Reading a tryptophan-lined surface: an antibody design worked through edit by edit

The surface this binder covers is a helix face lined with aromatic side chains, beside loops where proline, tryptophan and methionine sit close to glutamates. It is greasy in the middle and acidic at one side. It belongs to the target, a GH26 domain-containing protein from an unclassified Nocardioides; the sequence shown may be only one domain of it. The binder is an antibody Fv, a VH paired with a VL, numbered here sequentially along each chain.

Target sequence: MTEPWLTQLIGDLEEEFETCGIMGLYHFTWWQQIGSRPDERDLIVARAREAYAVFVQRHPEAWLGWITWPGMEPELARRADPGTELDFILDPDSSPDTPLLVLVDGTEA

Starting binder: VH: EVQLVESGGGLVQPGGSLRLSCAASGFSLLKYSIHWVRQAPGKGLEWVASINAGGGSTSYADSVKGRFTISADTSKNTAYLQMNSLRAEDTAVYYCARIMGSYYFFYPGYLLYWGQGTLVTVSS VL: DIQMTQSPSSLSASVGDRVTITCRASQSIYTNLAWYQQKPGKAPKLLIYSASRLQSGVPSRFSGSRSGTDFTLTISSLQPEDFATYYCQQALSYPVTFGQGTKVEIK

Computed backbone of the complex, before any changes:
């Protein structure tokens, strides 16, 4: 039995991924944060980690990469090294030149 | 199902004002930027203004800066374009459009969903 | 600001023809380009995004390509429903800019 919050989050992530062919790891927290309180951050991050594990198992074509925002084009992403630490938090004050972790649809060039 | 419905167009004299509405359904206005794009009769597409309500950002074309204000009421899931000091060259069909992806940063994006437009005629 | 120069402004073609429309950006936009189709009295419809990616539900006879700042929309075999006006749009930065449009007419 899948928890309702997980089913909804996976559905939203799959829609974004299918539509765009790329999405930021921050998407695993971003939509949960809308309407949330600051004291819910640890829960949201924990849920993002669980959703990530489910998502990558459902989408073996997806690969983890780095991209420099705002260029969210799959062609600009570079594969992350194995064992790269997952970061689901987007710092709103980070430089535009700061690399972001993304998932890329492996059926894209 | 994603839908955008514009309203508020009509006939107005030069110097007058109108407020256009873009009622959104099937998605949250907090997640996706909204653009206003206009098209004068027989002419091409011209971008007017954009809002990212979730990120708190707005942008305007030079031709409308100081005269038009884009805003959103997230409780009504509706975006607005307040048009003041209207001129004959503002005569157009006004479309609202939603971007394809959901972005935290203010990014123009690709206009995936469009309303059917509302006609604004500025004439004596 | 990024200027988008689209050509030709109009063309006449027959059903079954291969049609090519071009758009040039005044500076690099990488792959941040969309193509739209618009029929009279209707809102534009997104055809191609990221220069070469076909939007869901768009027939495979449409394709997009990029060479530097030059972008091309190709219709491999024109169909009756493809007679419309086509616009390119850069998606890299504000202000958002469109090409002037290309009207594809029946010969």
């Amino acid at each position: 039995m899948t928890e309702p919050w997980l089913t909804q989050l996976i559905g939203d992530l799959e829609e974004e991924f299918e539509t765009c062919g790329i999405m930021g790891l921050y998407h695993f927290t971003w939509w949960q944060q809308i309407g949330s309180r600051p004291d819910e951050r640890d829960l949201i991050v924990a849920r993002a980690r669980e959703a990530y594990a489910v998502f990558v198992q459902r989408h073996p074509e997806a690969w983890l990469g780095w991209i420099t925002w705002p260029g969210m084009e799959p062609e600009l992403a570079r594969r992350a090294d194995p064992g790269t630490e997952l970061d689901f938090i987007l710092d709103p004050d980070s430089s535009p030149d700061t690399p972001l972790l993304v998932l890329v649809d492996g059926t894209e060039a | 199902e994603v839908q955008l419905v514009e309203s508020g167009g009509g006939l107005v004299q030069p110097g007058g004002s109108l407020r256009l509405s873009c009622a959104a359904s099937g998605f949250s206005l907090l997640k996706y930027s909204i653009h206003w794009v206009r098209q004068a009769p027989g002419k091409g597409l011209e971008w007017v203004a954009s809002i990212n309500a979730g990120g708190g950002s707005t942008s305007y074309a030079d031709s409308v800066k100081g005269r038009f204000t884009i805003s959103a009421d997230t409780s009504k899931n509706t975006a607005y374009l307040q048009m003041n000091s209207l001129r004959a060259e503002d005569t157009a069909v006004y479309y609202c459009a939603r971007i394809m992806g959901s972005y935290y940063f203010f990014y123009p994006g690709y206009l995936l969903y469009w309303g059917q437009g509302t006609l604004v005629t500025v004439s004596s | 600001d990024i200027q988008m120069t689209q050509s030709p402004s109009s063309l006449s073609a027959s059903v079954g023809d291969r049609v090519t429309i071009t758009c040039r950006a005044s500076q690099s936009i990488y792959t941040n380009l969309a193509w739209y189709q618009q029929k009279p009295g209707k809102a534009p419809k997104l055809l191609i995004y990221s220069a070469s990616r076909l939007q869901s539900g768009v027939p495979s006879r449409f394709s997009g390509s990029r060479s530097g700042t030059d972008f091309t929309l190709t219709i491999s075999s024109l169909q009756p429903e493809d007679f419309a006006t086509y616009y390119c749009q850069q998606a890299l930065s504000y202000p958002v800019t469109f090409g002037q449009g290309t009207k594809v007419e029946i010969k």

Every structure and every outcome below is computed, judged from modelled complexes rather than measured at the bench. Each design is compared with the parent sequence, the best so far, and its edits are carried forward only if it is predicted to bind better.

Start with the tips of two VH loops. In CDR-H2, G54 only grazes target W30 and G55 touches nothing steadily. In CDR-H3, F106 also lacks a steady contact. Would G54→S, G55→L and F106→G together be considered an affinity-maturing change?

Result: No, predicted affinity stays flat, and the parent sequence stands. S54 now rests against target I34, while L55 and G106 find no steady partner. The likely reason is that these sites contribute little in this pose, so changing them costs and earns little.

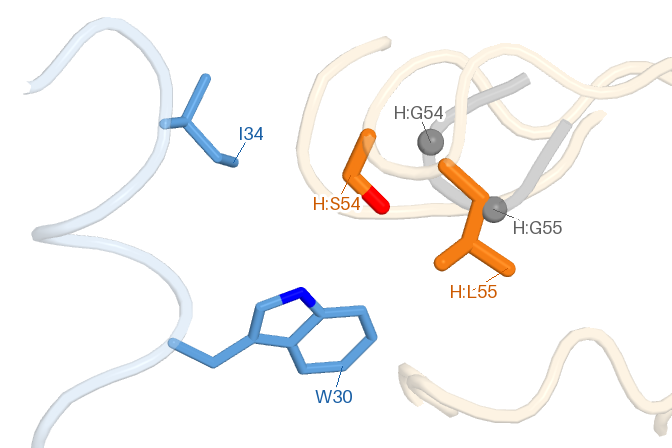
VH G54→S and G55→L near target W30 and I34, with the old side chains gray, the new ones orange and the target's residues blue. Throughout, dashed lines are the polar contacts of just the one model drawn; the discussion ignores those that don't recur across predictions.

Now three VH residues closer to the helix. K31 in CDR-H1 forms a salt bridge with target D12 and lies against W31. S102 in CDR-H3 hydrogen-bonds through its backbone to E16 and H27 and through its side chain to W31, which it also touches. Y104 lies against W30, L90 and P92. Is the K31→Y, S102→M, Y104→L variant predicted to strengthen or weaken binding to the target?

Result: Predicted to weaken it, by a large margin; the parent sequence stays. The model gives no reliable placement, so there are no new contacts to read. One plausible factor is size, since methionine is much bulkier than the serine it replaces beside the helix, but the three edits cannot be separated.

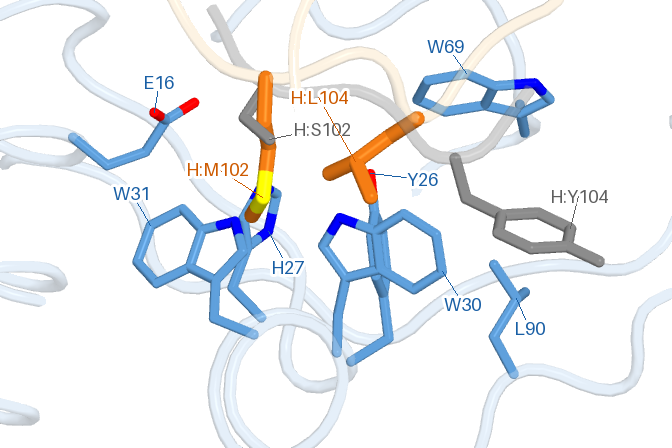
VH S102→M and Y104→L, laid onto the parent's pose, with target E16, Y26, H27, W30, W31, W69 and L90.

Two of those positions return with different side chains. K31 still has its salt bridge to target D12, S102 its hydrogen bonds to E16, H27 and W31, and G54 its slight touch on W30. Which direction does the predicted affinity for the target move with K31→V, G54→S and S102→A?

Result: Upward, plainly, and all three edits are carried forward. V31 gives up the salt bridge but lies against W31 and I34, and its backbone hydrogen-bonds to W30. S54 touches W30 and hydrogen-bonds to Q33. A102 keeps its backbone bonds to E16 and H27, adds one to Y26, and still meets W31. Small, uncharged side chains probably suit this aromatic patch, though the design does not show which edit matters most.

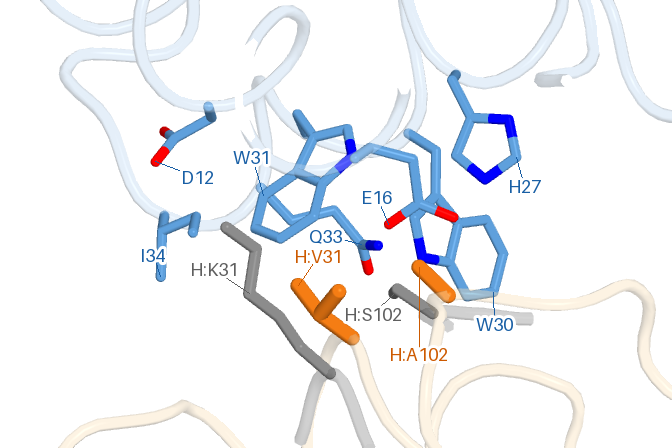
VH S102→A and K31→V with target D12, E16, H27, W30, W31, Q33 and I34.

Further along CDR-H3, VH F105 lies against target W30, L90 and P92. In which direction is F105→P predicted to push binding?

Result: Upward, plainly, and P105 joins the parent sequence. The contacts alone do not explain this: P105 reaches only L90, and the backbone hydrogen bond from Y104 to target Y26 disappears. Proline is rigid, so it may help hold the loop in a binding shape, but that is an inference.

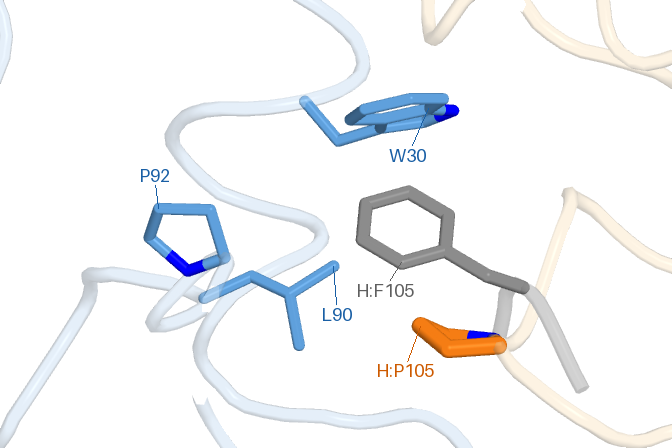
VH F105→P with target W30, L90 and P92.

Back to CDR-H1, where VH V31 hydrogen-bonds through its backbone to target W30 and lies against W31. In CDR-H2, N52 only brushes W30. Is the V31→R, N52→M variant predicted to gain or lose affinity for the target?

Result: It is predicted to lose affinity, heavily, so neither edit is kept. The modelled complex is too uncertain to assign contacts. Arginine's long, charged side chain may fit poorly where valine met tryptophan, but N52→M could share the blame.

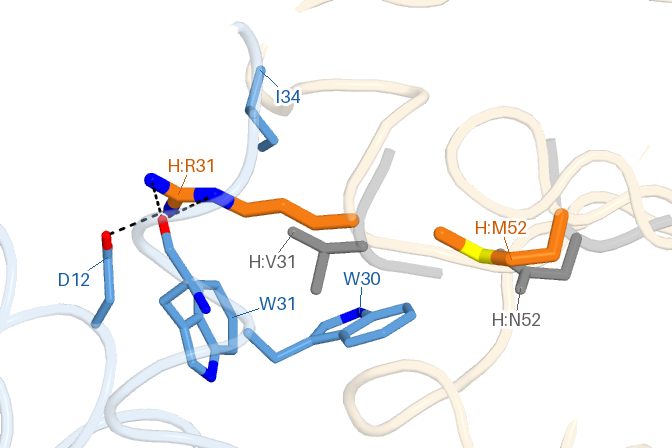
VH V31→R and N52→M with target D12, W30, W31 and I34.

Next, one edit in each chain. VH A102 hydrogen-bonds through its backbone to target E16 and lies against H27 and W31. VL Y30, in CDR-L1, lies against P70. Say whether A102→S with VL Y30→D is predicted to raise binding.

Result: It doesn't; predicted binding falls sharply, and the parent sequence is unchanged. Again no trustworthy arrangement emerges. Aspartate replaces an aromatic ring with a negative charge on a side of the target that already holds glutamates, a likely mismatch, though the serine's share is unknown.

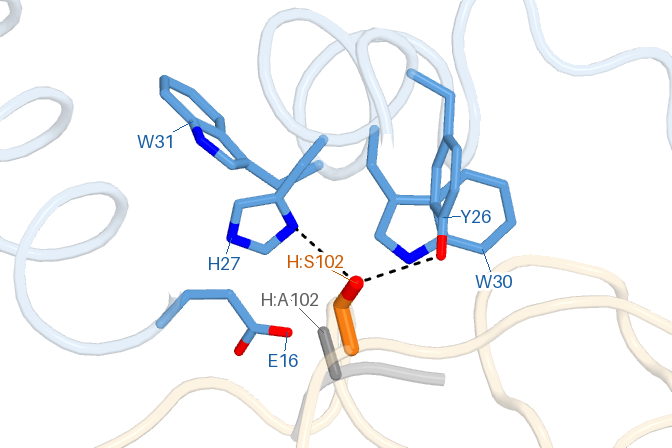
VH A102→S with target E16, Y26, H27, W30 and W31.

Two CDR-H3 residues change next. VH P105 touches target L90, and Y107 lies against G71 and hydrogen-bonds to E73. Would P105→N and Y107→K be considered an affinity-maturing change?

Result: No, the pair is predicted to erode affinity, and it is not carried forward. K107 does form a salt bridge with E73 and hydrogen-bonds to the backbone of M72, but N105 has only slight contact with Y26 and M72. The whole pose shifts, and V31's backbone bond to W30 is lost. The new charge pairing apparently does not repay what the two edits give up together.

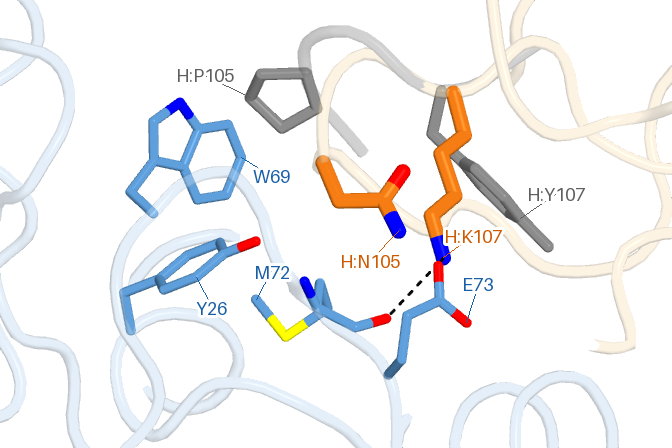
VH Y107→K and P105→N, with the old binder laid onto the new pose, and target Y26, W69, M72 and E73.

At the base of the same loop, VH Y110 hydrogen-bonds to target E73, while I99 has no steady contact. Is the I99→T, Y110→K variant predicted to strengthen or weaken binding to the target?

Result: Predicted to strengthen it, plainly; both edits are carried forward. K110 now forms a salt bridge with E73, and T99 still touches nothing steadily. Opposite charges attract, which probably favors the lysine, although I99→T was not tested apart from it.

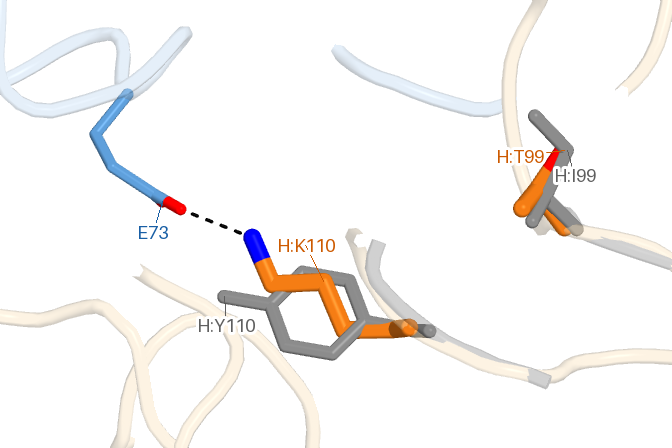
VH Y110→K and I99→T with target E73.

CDR-H2 comes up again, this time with a single edit. VH G55 only skims target W30. Which direction does the predicted affinity for the target move with G55→L?

Result: Nowhere; it stays put, and the glycine remains. L55 does lie against W30, and neighboring N52 now does too. Extra greasy contact might be expected to help, yet the contacts do not explain why it brings no predicted gain.

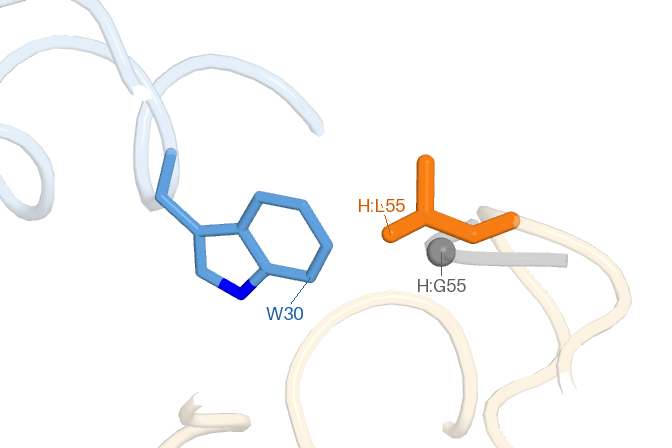
VH G55→L with target W30.

Three edits now span both chains. VH V31 holds its backbone bond to target W30 and its contact with W31, Y32 also lies against W31, and VL L92 in CDR-L3 touches P70. In which direction are V31→L, Y32→Q and VL L92→P predicted to push binding?

Result: Downward, by a large margin, leaving the parent sequence as it was. The model cannot settle on a dependable interface. Glutamine lacks the aromatic ring that Y32 offers W31, which may hurt, but no single edit can be held responsible.

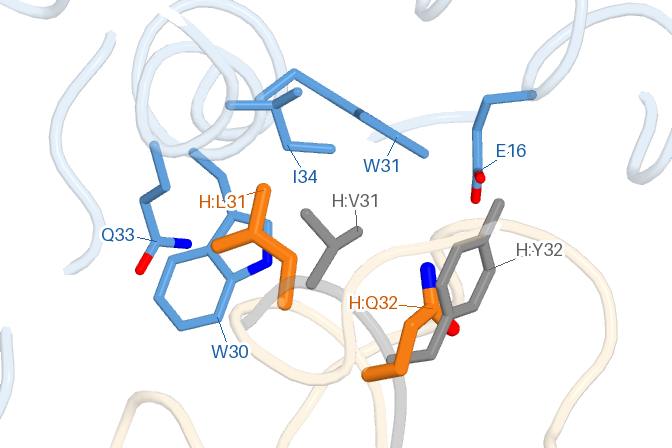
VH V31→L and Y32→Q, laid onto the parent's pose, with target E16, W30, W31, Q33 and I34.

Consider a return to lysine at VH 31, giving up valine's contact with target W31 and its backbone bond to W30. It comes with G55→L, at a glycine that merely grazes W30. Is the V31→K, G55→L variant predicted to gain or lose affinity for the target?

Result: It is predicted to lose affinity, heavily, and is set aside. K31 regains the salt bridge with D12 and touches W31 and I34, and L55 meets W30. But V31's backbone bond to W30 goes, as do L30's contacts with Q33 and S54's with W30. Since G55→L alone is flat in this same parent, V31→K is the likely cause: a charged side chain seems poorly suited to this aromatic patch, even with an acid in reach.

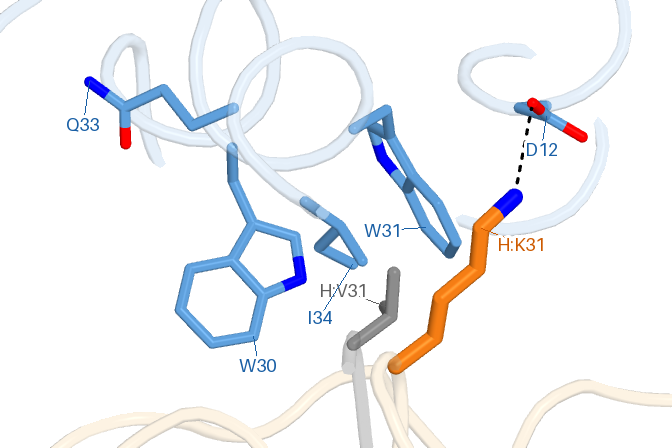
VH V31→K with target D12, W30, W31, Q33 and I34.

In the middle of CDR-H3, VH Y107 lies against target W69 and G71 and hydrogen-bonds to E73. Say whether Y107→W is predicted to raise binding.

Result: It doesn't; predicted binding is flat, and tyrosine stays. W107 covers G71 and M72 but loses the E73 hydrogen bond and the touch on W69. The larger aromatic surface probably offsets the lost polar contact.

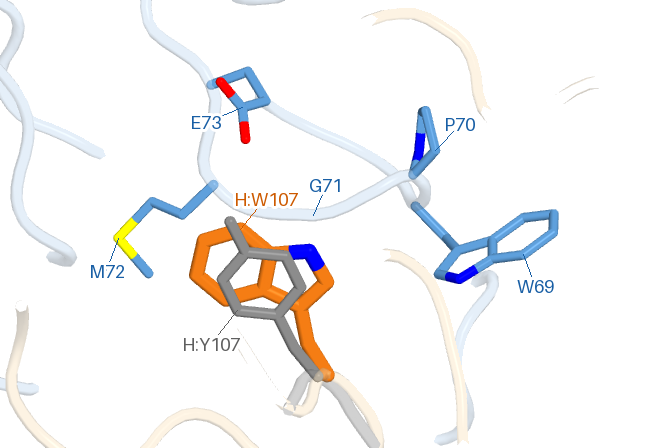
VH Y107→W with target W69, P70, G71, M72 and E73.

Three more positions change at once. VH G101 makes slight contact with target E16 and C20, P105 touches L90, and VL T31 just reaches E73 and E75. Would G101→V, P105→G and VL T31→Y be considered an affinity-maturing change?

Result: No, the set is predicted to erode affinity severely, and the parent sequence holds. No pose is firm enough to interpret. Glycine is far more flexible than proline, so P105→G may loosen the loop, but the other two edits are just as open to suspicion.

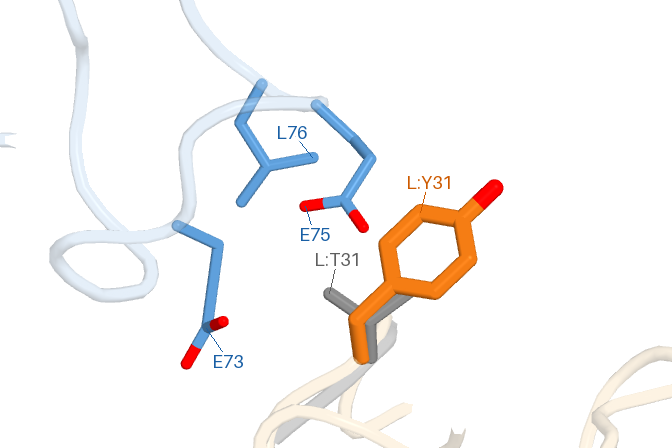
VL T31→Y, laid onto the parent's pose, with target E73, E75 and L76.

Serine comes back at VH 102, where A102 hydrogen-bonds through its backbone to target E16 and rests against W31. With it goes Y107, which meets W69, G71 and E73. Is the A102→S, Y107→G variant predicted to strengthen or weaken binding to the target?

Result: Predicted to weaken it, by a large margin; neither edit is kept. S102 gains side-chain hydrogen bonds to E16 and H27 but no longer rests against W31, and G107 has no steady contact. Glycine has no side chain to replace tyrosine's aromatic and polar contacts, a likely part of the loss, though the serine's part is not isolated.

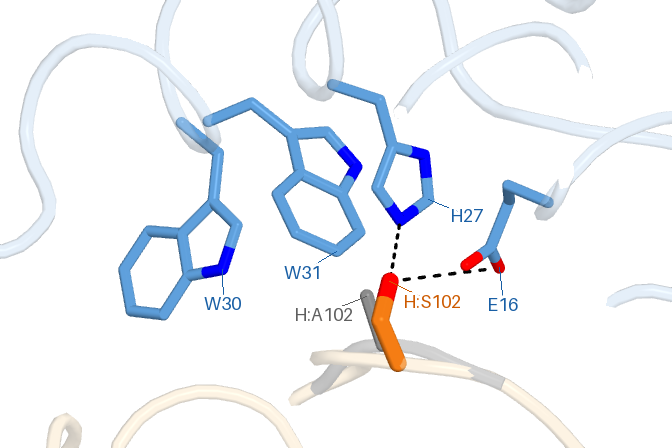
VH A102→S with target E16, H27, W30 and W31.

Finally, VH V31 keeps its contacts with target W30 and W31, Y103 hydrogen-bonds through its backbone to Y26 and lies against W30, and VL Y30 covers P70 and L76. Which direction does the predicted affinity for the target move with V31→K, Y103→H and VL Y30→D?

Result: Downward, far down, and nothing is carried forward. K31 again pairs with D12 and touches W31. H103 keeps W30 but loses the backbone bond to Y26, and D30 keeps L76 but loses P70. Lysine's charge beside the tryptophans probably contributes, as before; the shares of the other two edits are unknown.

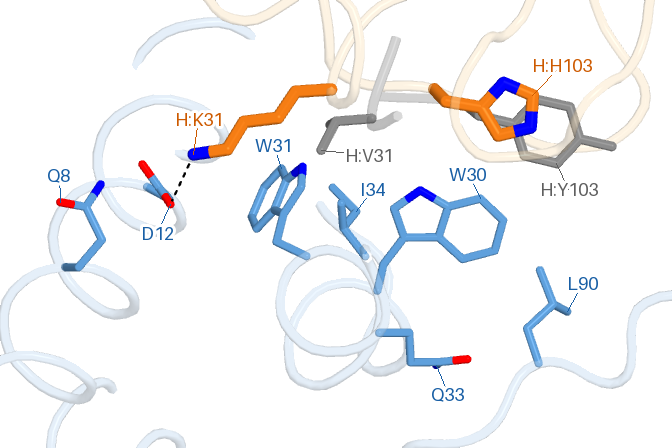
VH V31→K and Y103→H with target Q8, D12, W30, W31, Q33, I34 and L90.

The best design overall is therefore the parent sequence with VH K31→V, G54→S, S102→A, F105→P, I99→T and Y110→K. It is predicted to bind far better than the starting binder; whether it binds in reality is unknown.

Final binder: VH: EVQLVESGGGLVQPGGSLRLSCAASGFSLLVYSIHWVRQAPGKGLEWVASINASGGSTSYADSVKGRFTISADTSKNTAYLQMNSLRAEDTAVYYCARTMGAYYPFYPGKLLYWGQGTLVTVSS VL: DIQMTQSPSSLSASVGDRVTITCRASQSIYTNLAWYQQKPGKAPKLLIYSASRLQSGVPSRFSGSRSGTDFTLTISSLQPEDFATYYCQQALSYPVTFGQGTKVEIK

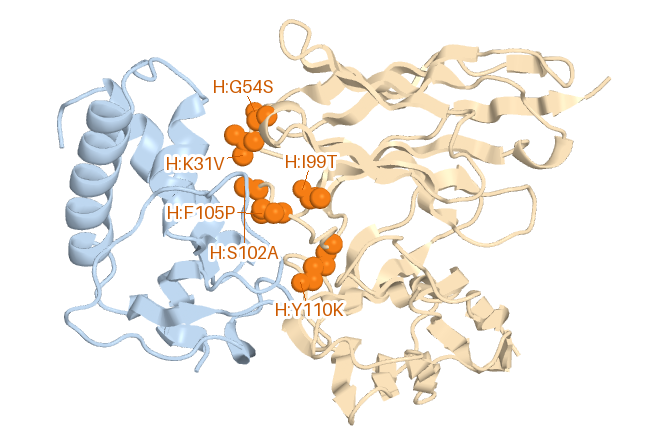
The whole final complex, target pale blue and binder pale orange, with side chains that differ from the start as orange spheres.

What does this target want from a binder? Against the tryptophan pair W30 and W31, the predictions favor a small, uncharged side chain at VH 31. Valine serves there, lysine appears costly despite its salt bridge to D12, and arginine, tyrosine and leucine appear only in losing combinations. At VH 102, alanine sits in the best design, while serine and methionine fare badly only alongside other edits, so the preference for alanine is tentative.

In the rest of CDR-H3, proline at 105 is favored over phenylalanine on its own; asparagine and glycine there lose in company. Position 107 wants a large aromatic, with tyrosine and tryptophan predicted equal, and lysine or glycine doing worse in mixed sets. At 110, near E73, a positive charge looks useful, with the caveat that I99→T came with it. CDR-H2 is more forgiving: leucine at 55 adds contact but no predicted gain.

On the VL side, Y30 lies against P70 and L76, and aspartate there appears only in failing sets. R53 forms salt bridges with E75 and E108, and S50 hydrogen-bonds to E73; neither was varied, so their value is inferred from contacts alone. Overall, the predictions favor small, uncharged side chains by the tryptophans, aromatic ones over the W69 to G71 loop, and positive charge by the glutamates. They advise against charge at VH 31, and against assuming that one new salt bridge or greasy contact makes a better binder.